User: What surface does a minibinder cover on the nucleotidyltransferase domain-containing protein from a Limisphaerales bacterium?

The target sequence, possibly a single domain, is: MKAAYEDLLQTATQRLVAEFQPEEIYLFGSHAWGTPGQDSDIDLMVIVPSSDERPIRRDQRAQRCLGRLLISADVLVRTRHEVNRVREVLGSLTHEVLHKGRKVYG

The 77-residue starting binder is: QNESEKTAEFLAVIFRWLENNPDAAEKFIKFVEDEADDGEIDIDNDEDIVRGFFEFLRDNGLDIVYLKFKRYWRRLQ

Predicted complex (target, then binder):
């Protein structure tokens, strides 16, 4: 069971890497710092160097990329610039992800 | 519960949040007006307004709010 979860996470990571060529990917939320239940969402932050897309379009593309793998996944795709603007803002999601998240790529 | 009732329920929650967050509400109204002018949102279509709200939250970096509403919407479906 735990090994199957890690295989799924690795497959999702590989698909996101192929799609976005990111610098880093972090796992956050209950799977990184909480006590996940069976229905808990898998939360991923994908950090790319730059993007010409609006944030929601990146997220939609990420969701389609994961397709049948992770029905209950939430993926946020942010640029390095967007991350850097708020990485030291205490209480921001980005700050929590970088400090308490699990880096799964990069 | 039919799809239009679920959407109406969700919009009521959205509008309550906007009522309590007037700066965001002002920006959201401007966003909707601009998207309607561009043909991306039909202001008479509740599903377009819901989609627009999610776009607005992400465009404005309101990630925690975005995730909370996205999870709630998913459960209503």

Expert: The modelled site spans helices, strands and loops. It mixes the target's nonpolar Phe28, Pro55, Ile56, Leu76 and Leu93 with charged residues such as Arg54, Arg57, Asp43 and Asp74. All structures and binding outcomes here are calculated, and only experiments could confirm them. Each variant is compared with the baseline, the best design up to that point.

User: What does L67Y+K70Y do to the starting design?

Expert: It gives a predicted loss, so the start remains the baseline. Both substitutions put tyrosines in the binder's fourth helix. Neither design can be placed reliably on the target, so contacts offer no explanation.

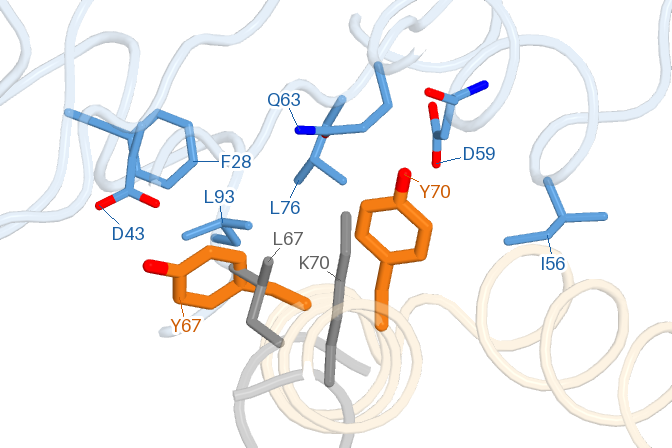
L67Y+K70Y is shown with target Phe28, Asp43, Ile56 and Leu76, with old side chains gray, new ones orange and target residues blue. The close-ups each come from a single predicted structure, whose polar contacts are dashed; only those that persist from model to model count as bonds in the text.

User: And K70Y alone?

Expert: That variant is also inferior by the score and is dropped. It exchanges a flexible, positive side chain for an aromatic one, but the binder's placement stays too uncertain to say why that hurts.

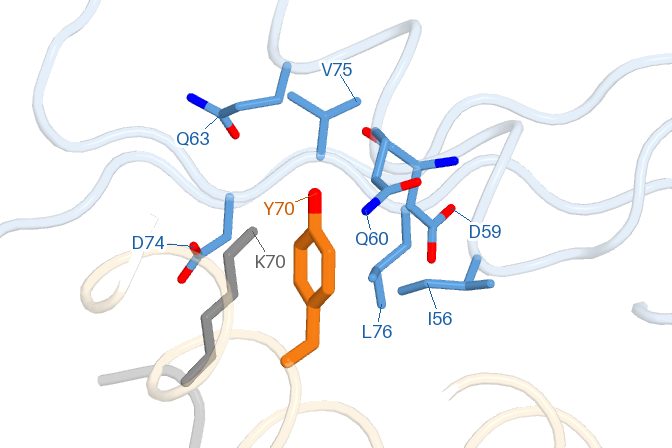
K70Y is shown with target Ile56, Asp59, Asp74 and Leu76.

User: How does R51E+I64L fare?

Expert: Predicted affinity rises, and the pair becomes the baseline. The binder now has a credible position on the target. Its Glu51, in helix 3, forms salt bridges with target Arg54 and Arg57 and rests against Ile56 and Arg57. Its Leu64, in helix 4, just grazes target Leu93. An acid plausibly suits those arginines better than another arginine does, though neither substitution is tested alone.

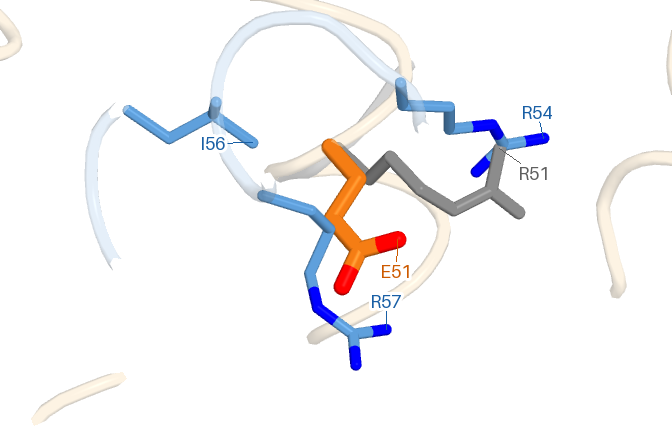
R51E is shown with target Arg54, Ile56 and Arg57, with the old binder laid onto the new pose.

User: What about R58I+R71K?

Expert: This is a predicted gain, and both carry forward. In helix 3, binder Arg58 pairs with target Glu82 but also sits near the target's positive Arg58 and Arg85. Isoleucine instead lies against target Pro55 and Ile56. In helix 4, binder Lys71 keeps the arginine's salt bridges to target Asp43 and Asp74 and adds one to Asp41. Less repulsion, better charge pairing or both could be responsible.

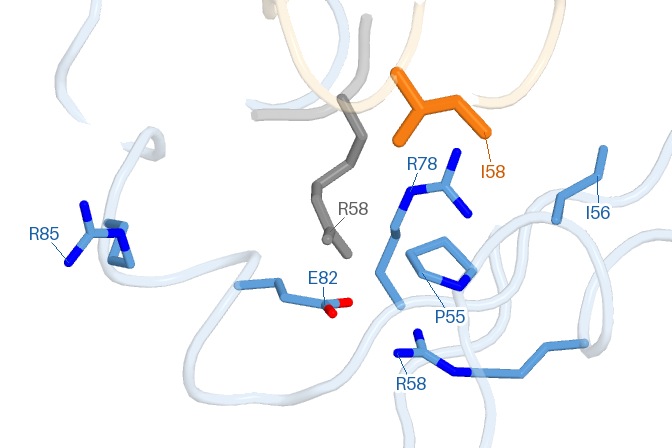
R58I is shown with target Pro55, Ile56, Arg58, Glu82 and Arg85.

User: What happens with E51R+K70S?

Expert: Predicted affinity falls sharply, and the baseline stands. Binder Glu51 has a salt bridge to target Arg57 and a hydrogen bond to Gln60, whereas arginine finds no lasting partner. Binder Lys70 bonds to target Gln63 and pairs with Asp74, whereas serine offers only a hydrogen bond to Asp74. Both positions give up a charge pair, and their shares of the loss cannot be separated.

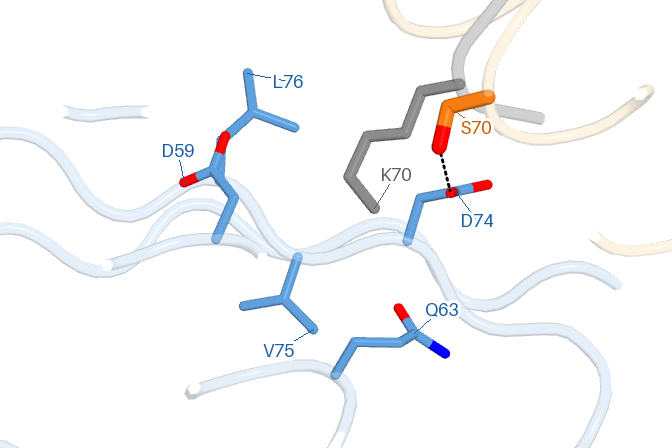
K70S is shown with target Asp59, Gln63 and Asp74.

User: What does L67Y do by itself?

Expert: The variant is more likely to bind, by the model, and is kept. Binder Leu67 contacts target Phe28. Tyrosine retains that contact, extends to target Leu93 and Asp43, and hydrogen-bonds to Asp43. A ring tipped with a hydroxyl seems well matched to a nonpolar patch bordered by an acid.

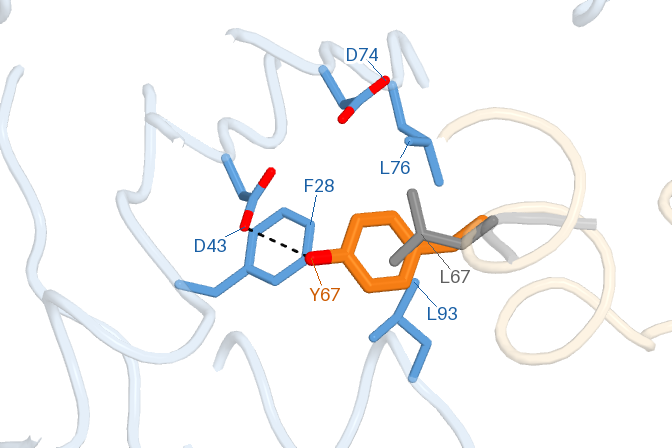
L67Y is shown with target Phe28, Asp43 and Leu93.

User: And E55N, in helix 3?

Expert: It is superior by the score and joins the baseline. Binder Glu55 forms a salt bridge with target Arg54 and touches Ile56. Asparagine fits against target Arg54, Pro55 and Ile56 and hydrogen-bonds to the Ile56 backbone, while binder Glu35 picks up a bridge to that arginine. A neutral side chain may suit this spot better than an acid.

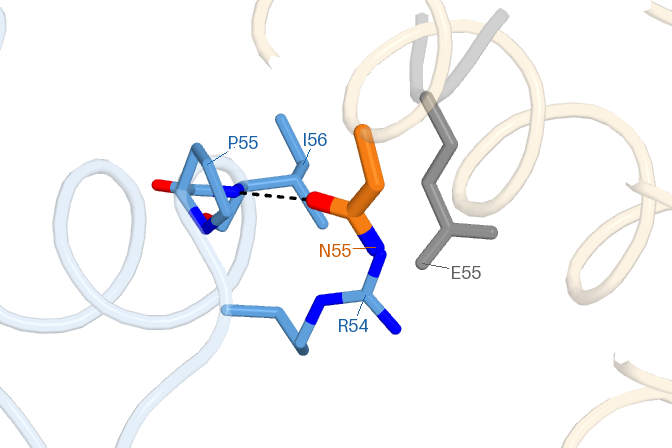
E55N is shown with target Arg54, Pro55 and Ile56.

User: How does A8Q compare?

Expert: Predicted affinity is essentially unchanged, so the baseline keeps Ala8. The position lies in the binder's first helix, where neither alanine nor glutamine makes sustained contact with the target.

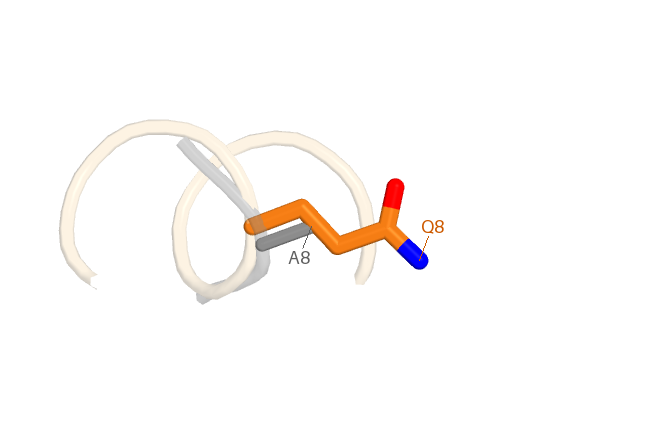
A8Q is shown with no target residue near enough to draw.

User: What comes of F31E+I58D?

Expert: The result is a large predicted loss, and neither is retained. Binder Phe31, in helix 2, only brushes target Arg54, and glutamate there has no stable contact. Binder Ile58 now lies against target Pro55, Arg78 and Glu82. Aspartate keeps the Pro55 contact and pairs with target Arg85, but brings negative charge close to Glu82. The hydrogen bonds from binder Glu51 and Asn55 also disappear. Repulsion and lost packing may contribute, as might disturbance of the binder's fold by F31E.

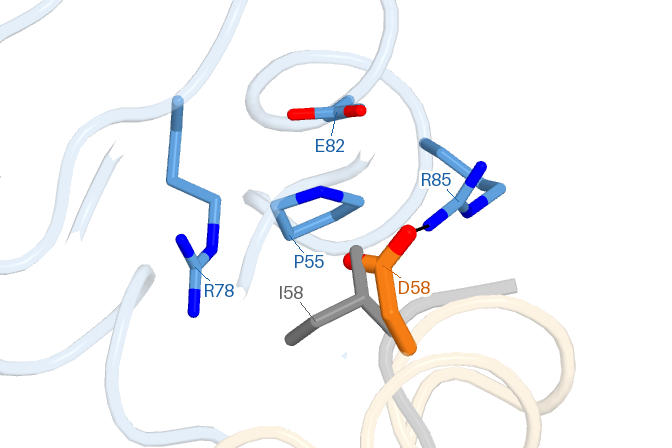
I58D is shown with target Pro55, Arg78, Glu82 and Arg85.

User: What about reversing a charge with R75E?

Expert: The variant is about level by the score and is not adopted. Binder Arg75, near the end of helix 4, scarcely reaches target Asp39 and Asp41, and glutamate makes no persistent contact. The position is probably too peripheral for its charge to matter much.

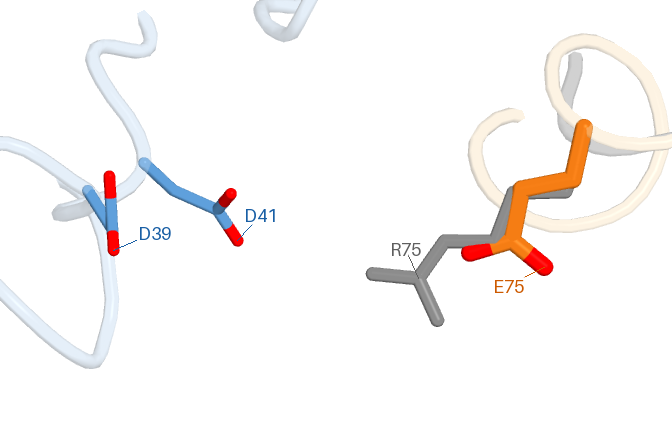
R75E is shown with target Asp39 and Asp41.

User: And E35L+F54L?

Expert: That variant is far less likely to bind, by the model, and is set aside. In helix 2, replacing binder Glu35 removes its salt bridge to target Arg54. In helix 3, binder Leu54 still meets target Ile56, as the larger phenylalanine does. Binder Glu51, Asp63 and Tyr66 also lose contacts, suggesting a wider shift that either substitution could cause.

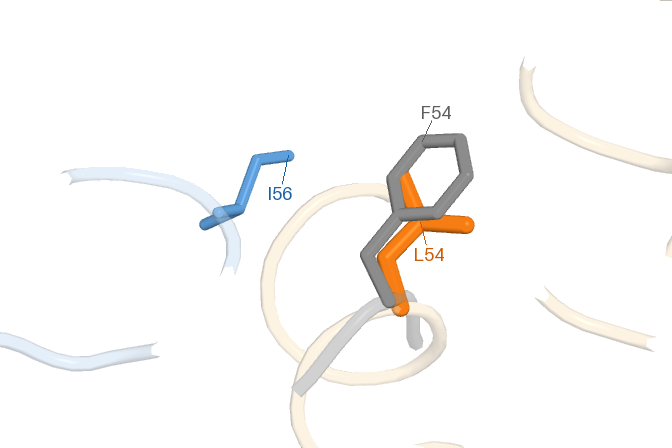
F54L is shown with target Ile56.

User: What does K70Y do on the present baseline?

Expert: Here predicted affinity rises, and Tyr70 carries forward. Binder Lys70 lies against target Asp59 and Leu76 and pairs with Asp74. Tyrosine gives up the salt bridge but keeps the packing and extends it to target Ile56. Binder Arg74 meanwhile trades its bridge to target Asp41 for contacts with Gln63 and the Ile71 backbone. The same substitution is unfavorable in the starting design, so the ring probably helps only once other residues establish the binder's position.

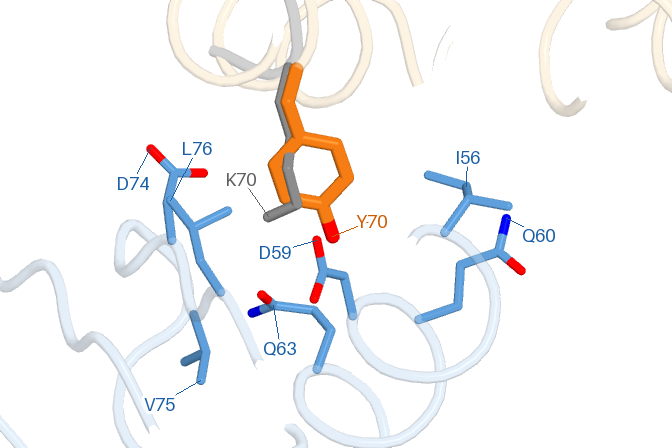
K70Y is shown with target Ile56, Asp59, Gln63, Asp74 and Leu76.

User: How does N55S turn out?

Expert: There is no clear predicted gain or loss, and binder Asn55 stays. Serine only skims target Arg54 and Pro55, without asparagine's close fit or its bond to the Ile56 backbone. Target Arg54 loses its bridges to binder Glu35 and Asp59 but gains contacts with binder Glu40, Asp48 and Glu51. Asparagine's contacts thus look dispensable, perhaps because others compensate.

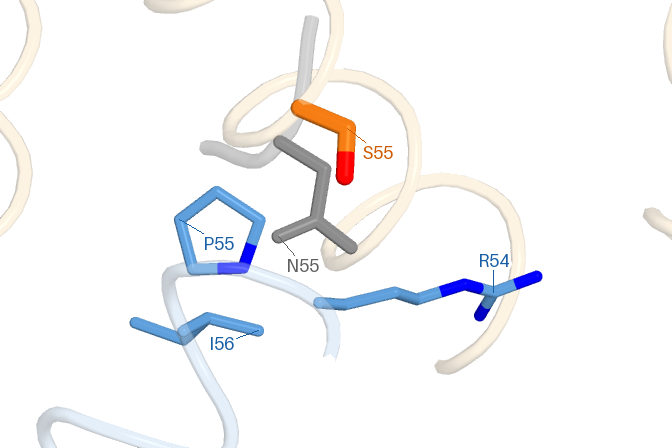
N55S is shown with target Arg54, Pro55 and Ile56.

User: What is the effect of F54Y?

Expert: It is inferior by the score, so the binder keeps Phe54. Both rings sit against target Ile56, and the contacts do not explain the difference. One possibility is that the added hydroxyl is poorly accommodated.

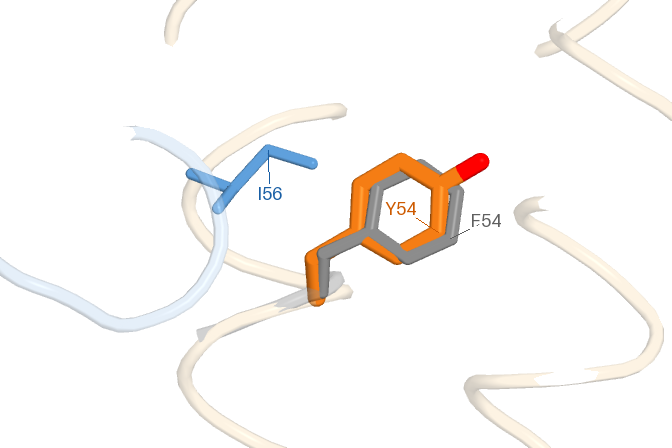
F54Y is shown with target Ile56.

User: And N55D?

Expert: Predicted affinity falls, leaving the baseline as it is. Aspartate forms a salt bridge with target Arg54 but loses asparagine's contacts with Pro55 and Ile56. Binder Glu35 and Asp59 lose their own bridges to that arginine, and binder Lys71 loses one to target Asp43. Since glutamate and aspartate both trail asparagine while serine matches it, an acid here may merely compete for a partner that other binder residues can serve.

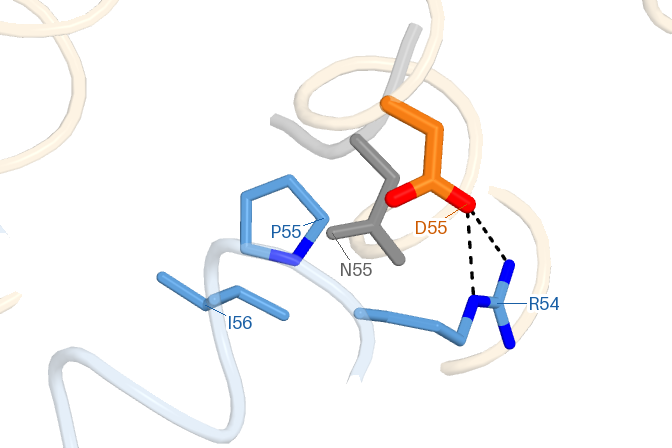
N55D is shown with target Arg54, Pro55 and Ile56.

User: What about I58Y+Y70N?

Expert: The pair brings a steep predicted loss and is discarded. Binder Tyr58 still meets target Pro55 and Glu82, but lacks the Arg78 contact and the backbone hydrogen bond with Arg85 seen with isoleucine. Binder Asn70 makes only glancing contact with target Ile56, Asp59 and Leu76, where tyrosine sits snugly. Poorer packing at either position could account for the result.

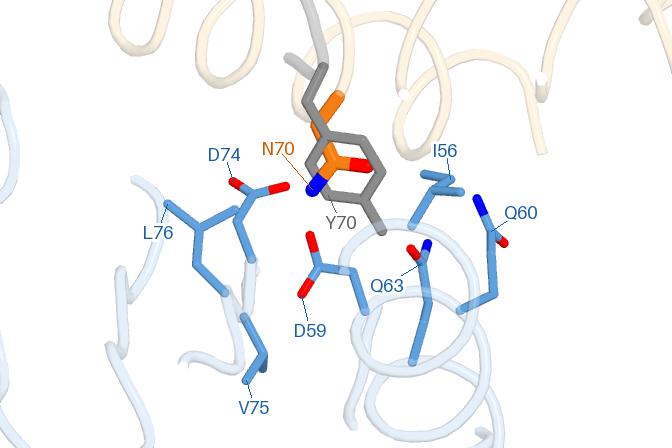
Y70N is shown with target Ile56, Asp59, Asp74 and Leu76.

User: How does E51Y fare?

Expert: It is about as likely to bind, by the model, so Glu51 remains in the binder. Tyrosine loses the salt bridge to target Arg57 but lies along Arg57 and Gln60, preserving both the Ile56 contact and the hydrogen bond to Gln60. Added packing may offset the missing charge pair.

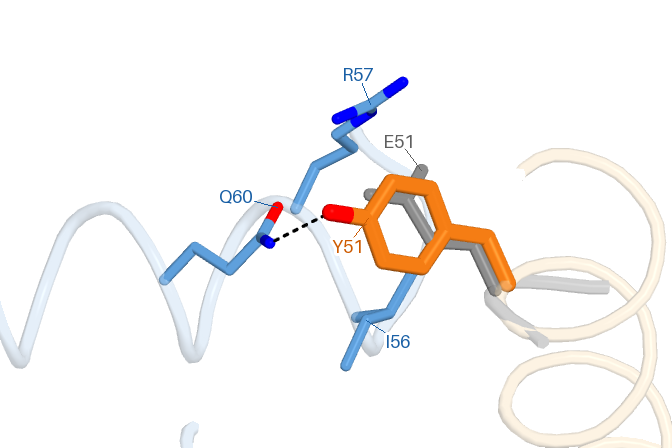
E51Y is shown with target Ile56, Arg57 and Gln60.

User: Which design is best overall, and what does this target want from a binder?

Expert: The best carries R51E+E55N+R58I+I64L+L67Y+K70Y+R71K. It is far superior to the start by the score, and its interface is predicted with confidence.

Its sequence is: QNESEKTAEFLAVIFRWLENNPDAAEKFIKFVEDEADDGEIDIDNDEDIVEGFFNFLIDNGLDLVYYKFYKYWRRLQ

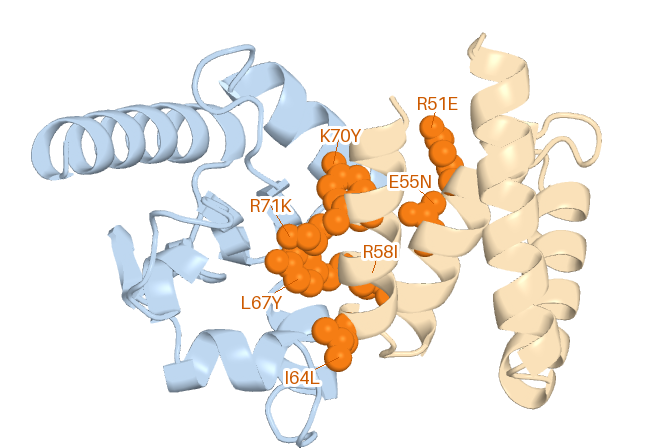
The whole final complex is shown with the target pale blue, the binder pale orange and side chains that differ from the start as orange spheres.

The predictions favor an interface carried by binder helices 3 and 4. On helix 4, the clearest evidence supports Tyr67, against target Phe28, Asp43, Leu76 and Leu93, and Tyr70, against target Ile56, Asp59 and Leu76. These tyrosines do not rescue the starting design on their own. Binder Lys71 and Arg74 supply positive charge to the target's Asp43 and Asp74 patch. Binder Asp63 and Leu64 meet the region around target Leu93, and binder Tyr66 contacts target Asp59, Leu76 and Arg78, although none of these supporting positions is tested singly.

On helix 3, the predictions favor glutamate or tyrosine at 51, reaching target Arg57 and Gln60, phenylalanine at 54 against target Ile56, and a neutral asparagine or serine at 55. Isoleucine appears to suit 58, beside target Pro55, though that evidence comes from paired substitutions. Binder Glu35 and Asp59 provide the acids for target Arg54.

In the binder, the predictions argue against an acid at 55 or tyrosine at 54. Less certainly, because they appear in paired substitutions, they also disfavor arginine at 51, a charged residue or tyrosine at 58, small polar residues at 70, glutamate at 31, and leucine at 35 or 54.